A nanobody on an EthD family reductase, followed one step at a time

The target was an EthD family reductase from Bacteria, and the chain shown here may be only one domain of the full protein. The binder was a nanobody, a single antibody domain that reaches its target mainly through three variable loops, CDR1, CDR2 and CDR3.

Target sequence: MMKVVFLVKRRGDLTVEEYRQYSTDVHAPMVTGLPGLRRYVVNYSLALDESQAPAYDGLVELWFESAEAFQSAMASDAGQAAVADQANFLDTGQTVMLVVDEVSLLG
Starting nanobody sequence: QVQLQESGGGLVQAGGSLRLSCAASGSNFSIIRMGWYRQAPGKQRELVAVIVKGATYYADSVKGRFTISRDNAKNTVYLQMDSLRPEDTAVYYCNAVVRSPRLRLYWGQGTQVTVSS

Predicted starting complex, target first:
């Protein structure tokens, strides 16, 4: 399993509500079609203090069968469409991608 | 305000073809993404095809049979549906992401496609 994480920042011209709607209803159905994708979770930021905006609007988690599966997914028609679609709702310049080694310590 | 007008649905026998159209109208807008979703009775709405800046995506169930295309001059997206099967029977919805001047999400009213065996 290879895990990829995105820390996402919404476009400056979207509200949080517009970002969440686009991400869930428009973008996500295309991502679920990525070849070799095993799990896909979108986390939307919450503010613990109403006076402070979160540093990022969300954290997206993707699990692929392997690094090769991830590379194939990104090269696929679905992957190219998904990447092209990011600019419609994300600030791609402030969005960060991490490839991570997930270690489960409890549960 | 932007309106989406779908057309081209109907009844067709299995193996047949249909072409759906979805035209966007209004003032001072630009379309940045268009796509087609469908919903069969008792099922959840599913993505069929989408076009984003020339890149296309198709659901596995329609790949090789359906083709999405876009005419930017007419603000229109098309779904050519070939080799239709009874399981393609659904209401087909057009979806567009539009800048006017903010990003807005629009849905069409839906057009029925019925494929008889």
């Amino acid at each position: 399993m290879m895990k990829v994480v995105f820390l996402v920042k919404r476009r400056g011209d979207l509200t949080v509500e517009e970002y969440r709607q686009y991400s869930t209803d428009v973008h996500a159905p295309m991502v679920t079609g990525l070849p070799g994708l095993r799990r896909y979770v979108v986390n939307y930021s919450l503010a613990l203090d109403e006076s402070q905006a979160p540093a990022y609007d969300g954290l997206v988690e993707l699990w692929f069968e392997s690094a090769e599966a991830f590379q194939s997914a990104m090269a696929s028609d679905a992957g190219q469409a998904a990447v092209a679609d990011q600019a419609n709702f994300l600030d791609t310049g402030q969005t960060v991608m991490l490839v991570v080694d997930e270690v489960s310590l409890l549960g | 305000q932007v309106q989406l007008q779908e057309s081209g649905g109907g009844l067709v026998q299995a193996g047949g073809s249909l072409r759906l159209s979805c035209a966007a109208s209004g003032s001072n807008f630009s379309i940045i993404r268009m796509g087609w979703y469908r919903q069969a009775p008792g099922k959840q709405r599913e993505l069929v095809a989408v076009i984003v800046k020339g890149a296309t995506y198709y659901a596995d169930s329609v790949k090789g049979r359906f083709t999405i295309s876009r005419d930017n001059a007419k603000n229109t997206v098309y779904l050519q549906m070939d080799s239709l099967r009874p399981e393609d029977t659904a209401v087909y919805y057009c979806n567009a992401v539009v800048r006017s001047p903010r990003l807005r999400l629009y849905w069409g009213q839906g057009t029925q496609v019925t494929v008889s065996s």

Residues are numbered sequentially along each chain, not by an antibody scheme. Every structure and every binding outcome described below was computed; nothing was measured in a laboratory.

The site on the target was built mostly from two helical stretches. One carried E18, Q21, Y22, D25, V26, P29 and M30; the other carried D77, A78, Q80, A81, A84, D85 and N88. Loop residues R11, D13, L14, T15 and P35 completed it. The surface was therefore mixed: small greasy patches around the alanines, V26 and M30, with acidic residues scattered among them and one positive charge at R11.

In the starting model, the binder's CDR1 placed R33 against D85 in a salt bridge and I32 against N88. From CDR2, V52 touched A84 and D85, while Y57 lay over M30, G33 and A78. CDR3 supplied R99 to D13, R102 to E18, L103 to R11, L14 and N88, and L105 to Q21 and V26. Framework residues Y37 and L47 covered P29. In each step below, mutations were made on the best design so far, called the reference.

The first step was L105N, in CDR3. Our calculations indicated that L105N favored complex formation with the target, so it became the new reference. The old leucine had rested on the target's Q21 and V26. The asparagine hydrogen-bonded to Q21 and still touched Y22 and V26. Elsewhere, binder residue K63 gained a salt bridge with D77, while R33 lost its contacts with V26. A likely reason for the gain is that a polar amide suits Q21 better than a purely greasy side chain does.

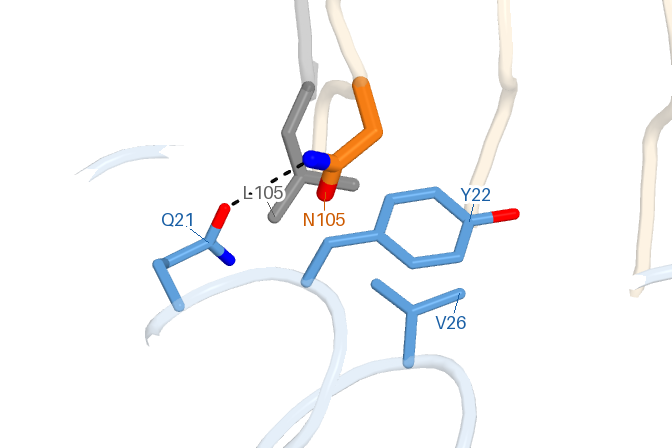
L105N in close-up, with the old side chain gray, the new one orange, and target residues Q21, Y22 and V26 blue. In every panel, a dashed line is a polar contact in that particular model; some don't hold up in repeat predictions, and the text doesn't count them.

Next came R33Q, in CDR1. Flagging R33Q: probably far looser than the reference, which was kept. Before the mutation, R33 packed against the target's M30 and held a salt bridge with D85. Glutamine is polar but uncharged, so it could not keep that salt bridge. The model gave no trustworthy pose for the variant, so its new contacts, and the reason for the predicted loss, stayed open.

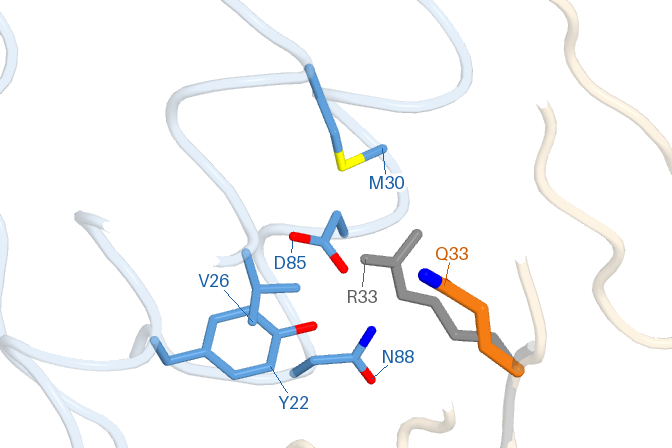
R33Q laid onto the earlier design's pose, near target residues Y22, V26, M30, D85 and N88.

The third step joined two CDR3 mutations, R102Y/N105S. With both installed, the nanobody was expected to prove a far inferior binder, and the reference stood. R102 had formed a salt bridge with the target's E18 and a hydrogen bond to the backbone of D13; N105 had bonded to Q21 and packed on Y22 and V26. Tyrosine cannot replace arginine's charge, and serine is shorter than asparagine. Either change might have hurt, but the pair was not separated and the predicted pose was unreliable.

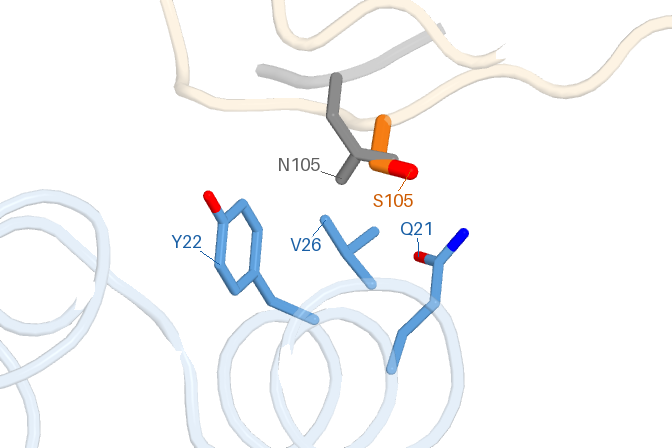
N105S, one of the two mutations in this step, near target residues Q21, Y22 and V26.

R33K/L103Y followed, touching CDR1 and CDR3 together. Our calculations indicated that the pair strongly disfavored complex formation with the target, and it was not carried forward. In the reference, R33 paired with D85 and L103 packed on L14 and N88. Lysine keeps the positive charge, whereas tyrosine exchanges a compact greasy side chain for a larger aromatic one with a hydroxyl. No dependable pose emerged, and this step alone could not say which mutation mattered.

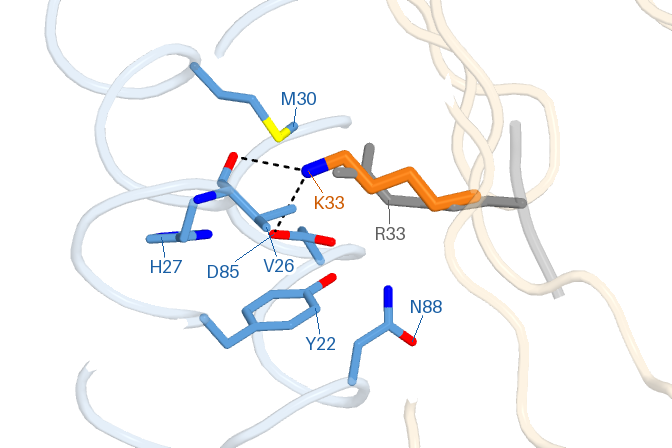
R33K, one of the two mutations in this step, near target residues Y22, V26, H27, M30, D85 and N88.

The fifth step was Y58T/N95Y, one mutation in CDR2 and one in CDR3. Flagging Y58T/N95Y: probably much looser than the reference, which remained in place. Both original residues had sat at the margin of the interface, Y58 grazing the target's D77 and N95 grazing V26. Such light contacts do not explain so large a predicted drop. The variant's binding pose could not be trusted, and neither mutation was tried alone.

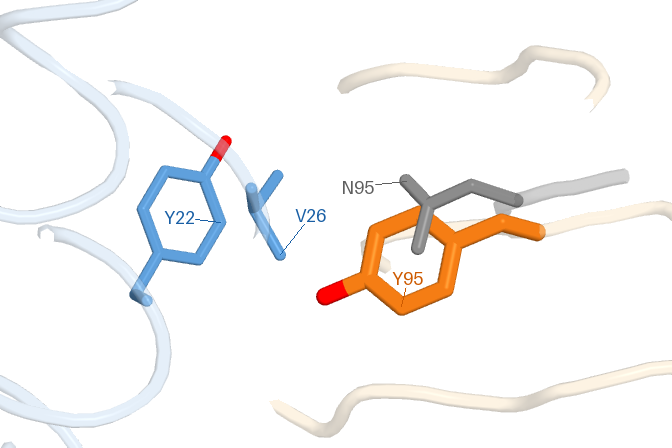
N95Y, one of the two mutations in this step, near target residues Y22 and V26.

L103Y was then tried by itself. With L103Y installed, the nanobody was predicted to be a far inferior binder, so leucine stayed. L103 packed on the target's L14 and N88, and the tyrosine's contacts could not be modelled with confidence. The extra bulk may not have fitted there. This step also shed light on the earlier pair: L103Y was enough for a large predicted loss, leaving the effect of R33K unknown.

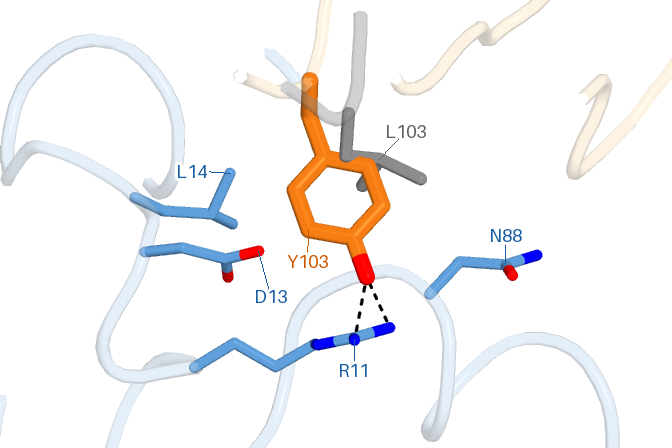
L103Y in close-up, near target residues R11, D13, L14 and N88.

The next mutation, R99D, reversed a charge in CDR3. Our calculations indicated that R99D was neutral toward complex formation with the target, and the reference was left unchanged. R99 had made a salt bridge with D13 while lying near the like-charged R11. D99 did the mirror image, pairing with R11 and lying near D13. One attraction and one repulsion remained either way, which may account for the balance, although N105 also lost its contacts with Q21 and Y22.

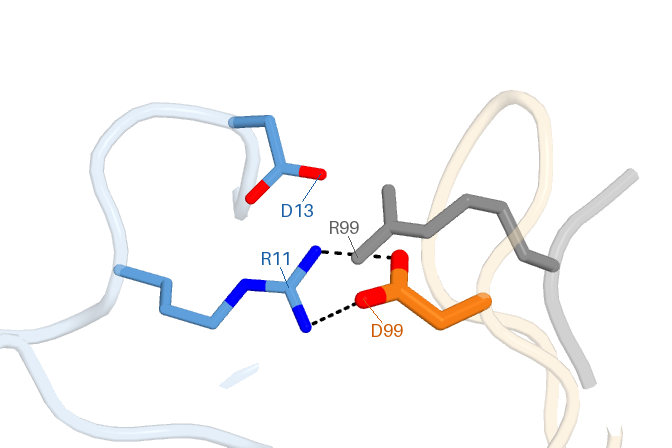
R99D in close-up, near target residues R11 and D13.

R99P was tested at the same position. Flagging R99P: probably far looser than the reference, so arginine remained. The mutation removed the side chain that paired with the target's D13 and put in a rigid, uncharged ring. Proline limits how a backbone can bend, and that may have disturbed the loop, but there was no confident model of the variant in place to confirm it.

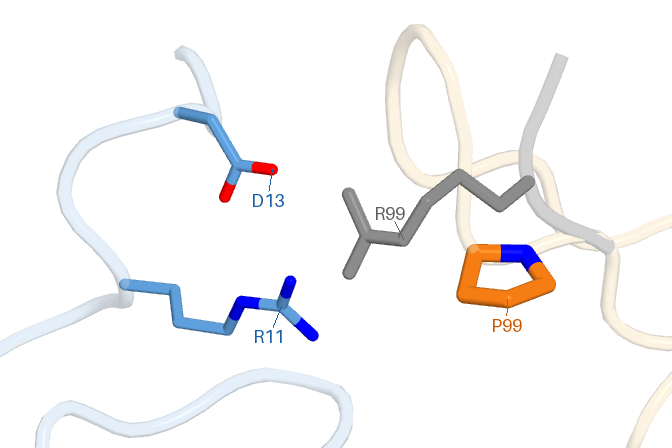
R99P laid onto the earlier design's pose, near target residues R11 and D13.

N105D changed the CDR3 asparagine to a close relative of almost the same size. With N105D installed, the nanobody was expected to prove a far inferior binder, and N105 was retained. The asparagine had bonded to Q21 and packed on Y22 and V26. Aspartate adds a full negative charge beside those uncharged residues, a plausible cost. The predicted pose was too uncertain to show where the new side chain went.

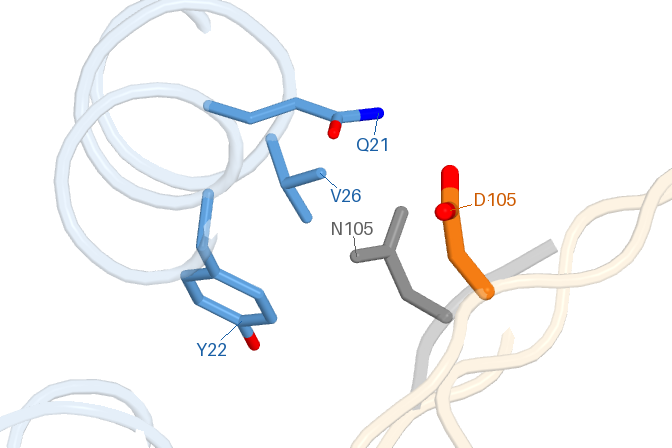
N105D in close-up, near target residues Q21, Y22 and V26.

Back at position 99, the next step was R99L. Our calculations indicated that R99L disfavored complex formation with the target, by a plain margin, and it was dropped. The leucine found no lasting contact on the target, and N105 lost its hydrogen bond to Q21. Unlike arginine or aspartate, leucine has no charge to offer D13 or R11, which probably contributed.

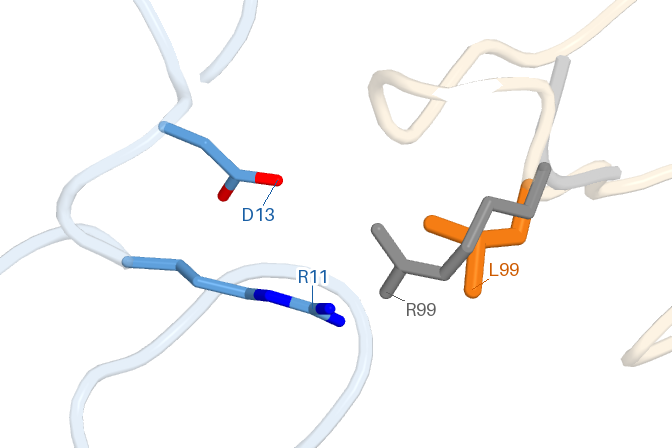
R99L in close-up, near target residues R11 and D13.

R33Q/R99K paired a CDR1 mutation with a CDR3 one. Flagging R33Q/R99K: probably tighter than the reference, which it replaced. Q33 exchanged the old salt bridge with D85 for hydrogen bonds to both D85 and N88. K99 kept the positive charge but held no steady contact with the target. V97 gained packing on N88, while L103 lost L14. R33Q had been strongly disfavored beside R99, so its effect appeared to depend on its partner. R99K was never tried alone, and the contacts do not show how it helped.

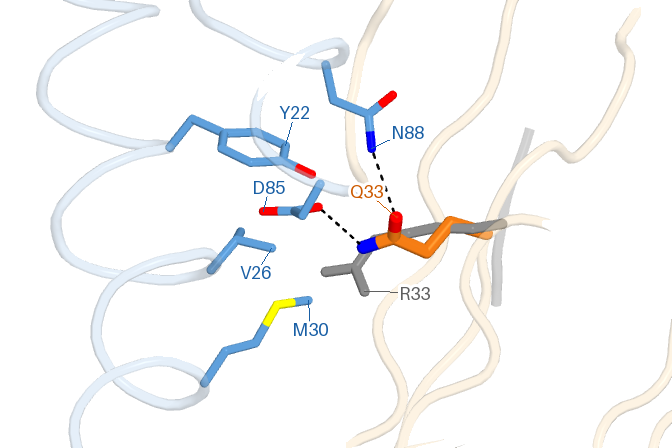
R33Q, one of the two mutations in this step, near target residues Y22, V26, M30, D85 and N88.

V52I, in CDR2, added a single carbon to a greasy side chain. With V52I installed, the nanobody was predicted to be a far superior binder, and it became the new reference. V52 had only brushed the target's A84; I52 packed on both A81 and A84. The larger side chain probably covered the small alanines better. L47 also gained a backbone-to-backbone hydrogen bond with P29, while V97 lost its contact with N88.

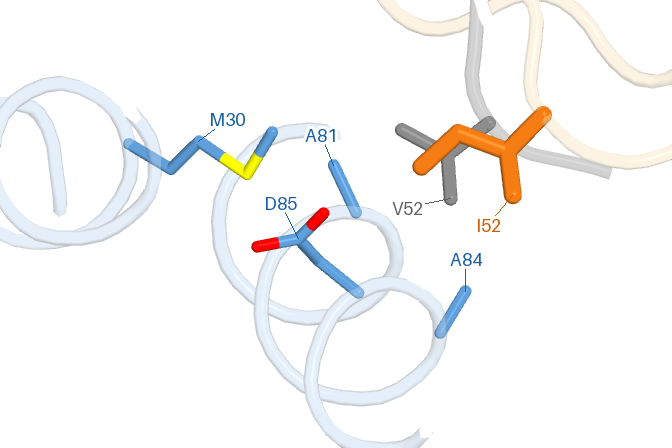
V52I in close-up, near target residues M30, A81, A84 and D85.

P101S came next, in CDR3. Our calculations indicated that P101S strongly disfavored complex formation with the target, so proline was kept. Neither residue made steady contact with the target, so any effect had to be indirect. K99 gained a salt bridge with D13, but L47 lost its backbone bond to P29, I52 lost A81 and N95 lost V26. Serine is more flexible than proline, and a looser loop may have been the cause.

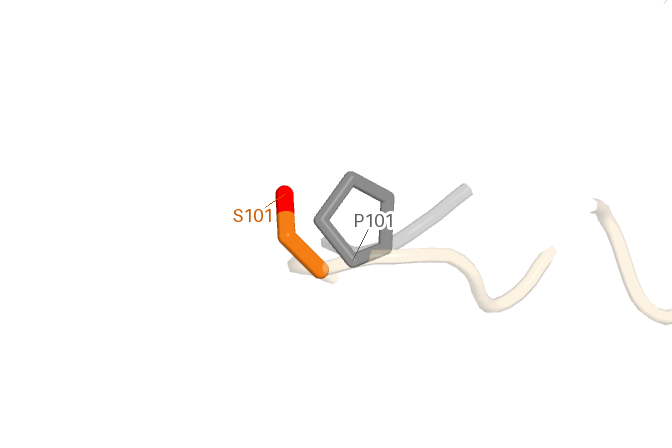
P101S in close-up, at a position with no target residue near enough to be drawn.

I52V/V97P combined a return to valine in CDR2 with a proline in CDR3. Flagging I52V/V97P: probably far looser than the reference, which was retained. V52 touched A84 and D85 but not A81, while P97 touched Y22 and V26. The whole binder shifted: I32 gained contacts with Y22 and N88, but Q33 lost its bonds to D85 and N88, and Y37 lost its bond to the backbone of V26. The loss of those bonds fits the prediction, though the two mutations cannot be given separate shares.

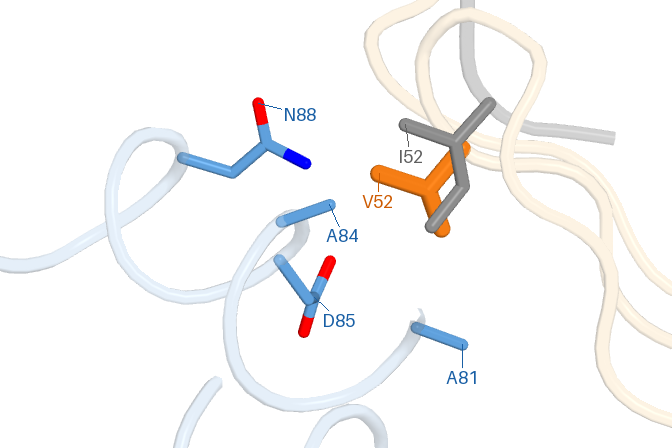
I52V, one of the two mutations in this step, near target residues A81, A84, D85 and N88.

N105R brought a long, positively charged side chain to position 105. With N105R installed, the nanobody was expected to prove a far inferior binder, and asparagine stayed once more. N105 was still bonded to Q21 and packed on Y22 and V26. Arginine is both larger and charged, and either property may have been unwelcome there. Its own contacts could not be placed reliably.

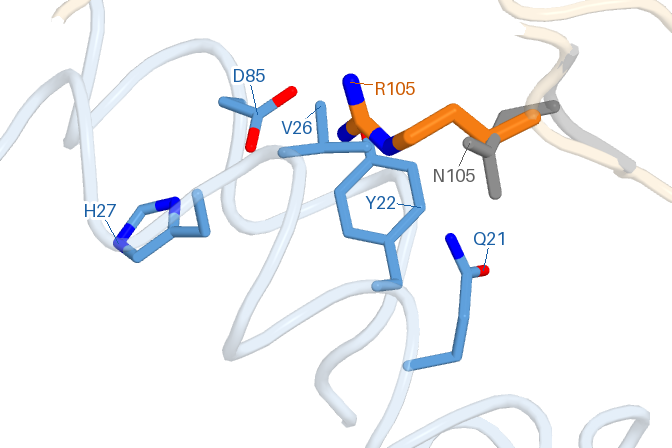
N105R laid onto the earlier design's pose, near target residues Q21, Y22, V26, H27 and D85.

A55D introduced a negative charge in CDR2. Our calculations indicated that A55D favored complex formation with the target, and it was carried forward as the reference. Neither the alanine nor the aspartate held a steady contact with the target, and the one recorded change was a loss, N95 leaving V26. The contacts do not explain this predicted gain.

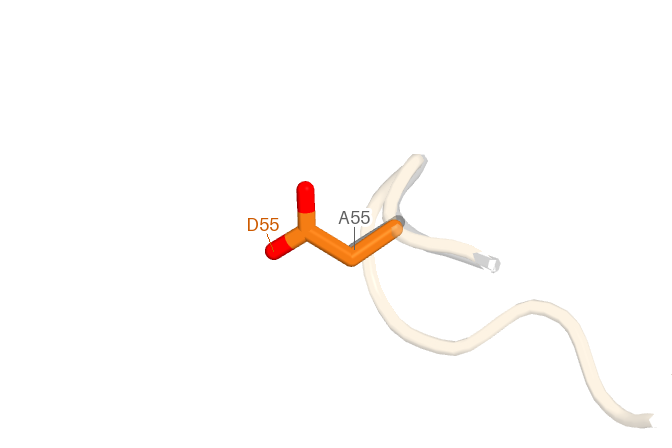
A55D in close-up, at a position with no target residue near enough to be drawn.

The last step was Y57W, also in CDR2. Flagging Y57W: probably far looser than the reference, so tyrosine was kept. Y57 packed on the target's D77, Q80 and A81. Tryptophan is also aromatic, but it is bulkier and lacks tyrosine's hydroxyl, and it may have been too large for the space. No reliable pose was available to test that idea.

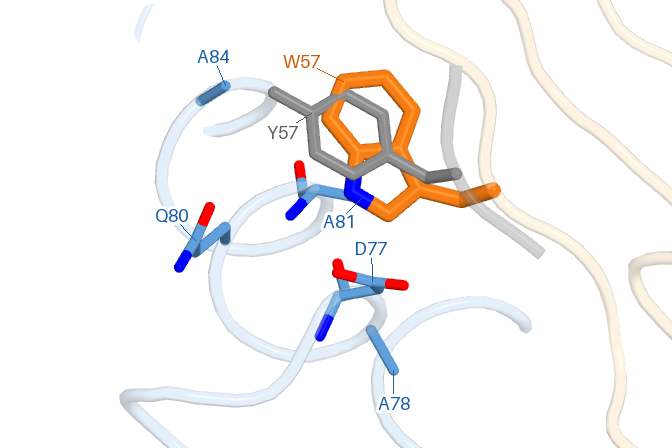
Y57W in close-up, near target residues D77, A78, Q80, A81 and A84.

The best design overall was therefore the one reached with A55D. It differed from the start by R33Q, V52I, A55D, R99K and L105N, and it was predicted to bind far better than the starting nanobody.

Final nanobody sequence: QVQLQESGGGLVQAGGSLRLSCAASGSNFSIIQMGWYRQAPGKQRELVAVIIKGDTYYADSVKGRFTISRDNAKNTVYLQMDSLRPEDTAVYYCNAVVKSPRLRNYWGQGTQVTVSS

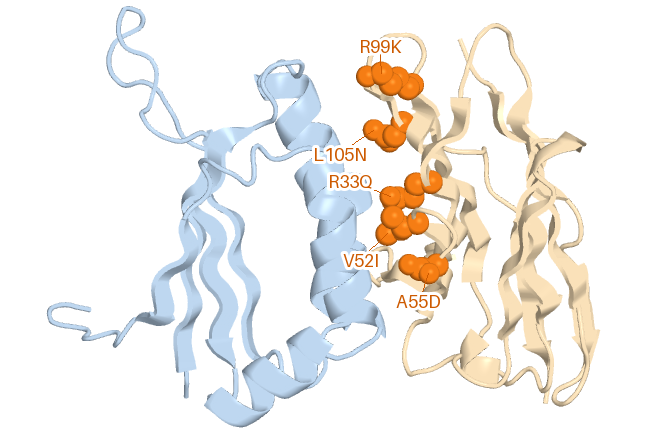
The whole final complex, with the target pale blue, the nanobody pale orange, and the side chains that differ from the start shown as orange spheres.

What does this target want from a binder? The predictions favor a small, neutral, polar side chain at position 105, facing Q21, Y22 and V26: asparagine improved on leucine, while aspartate and arginine were both strongly disfavored. Across the alanines A81 and A84, they favor a branched greasy side chain at position 52, with isoleucine ahead of valine. At position 57 they favor tyrosine over tryptophan, and at 103 leucine over tyrosine, so extra aromatic bulk is best avoided at both.

Facing D85 and N88, glutamine at position 33 looked favorable only together with lysine at 99; beside arginine it did not. Position 99, near R11 and D13, tolerated either charge in the predictions but not leucine or proline. Proline at 101 seems worth keeping and aspartate at 55 worth having, though neither touches the target.

R102, with its links to E18 and D13, was changed only alongside N105, so its importance is likely but not isolated. The framework contacts from Y37 and L47 to the first helical stretch, and from K63 to D77, were never mutated; keeping them is the cautious choice.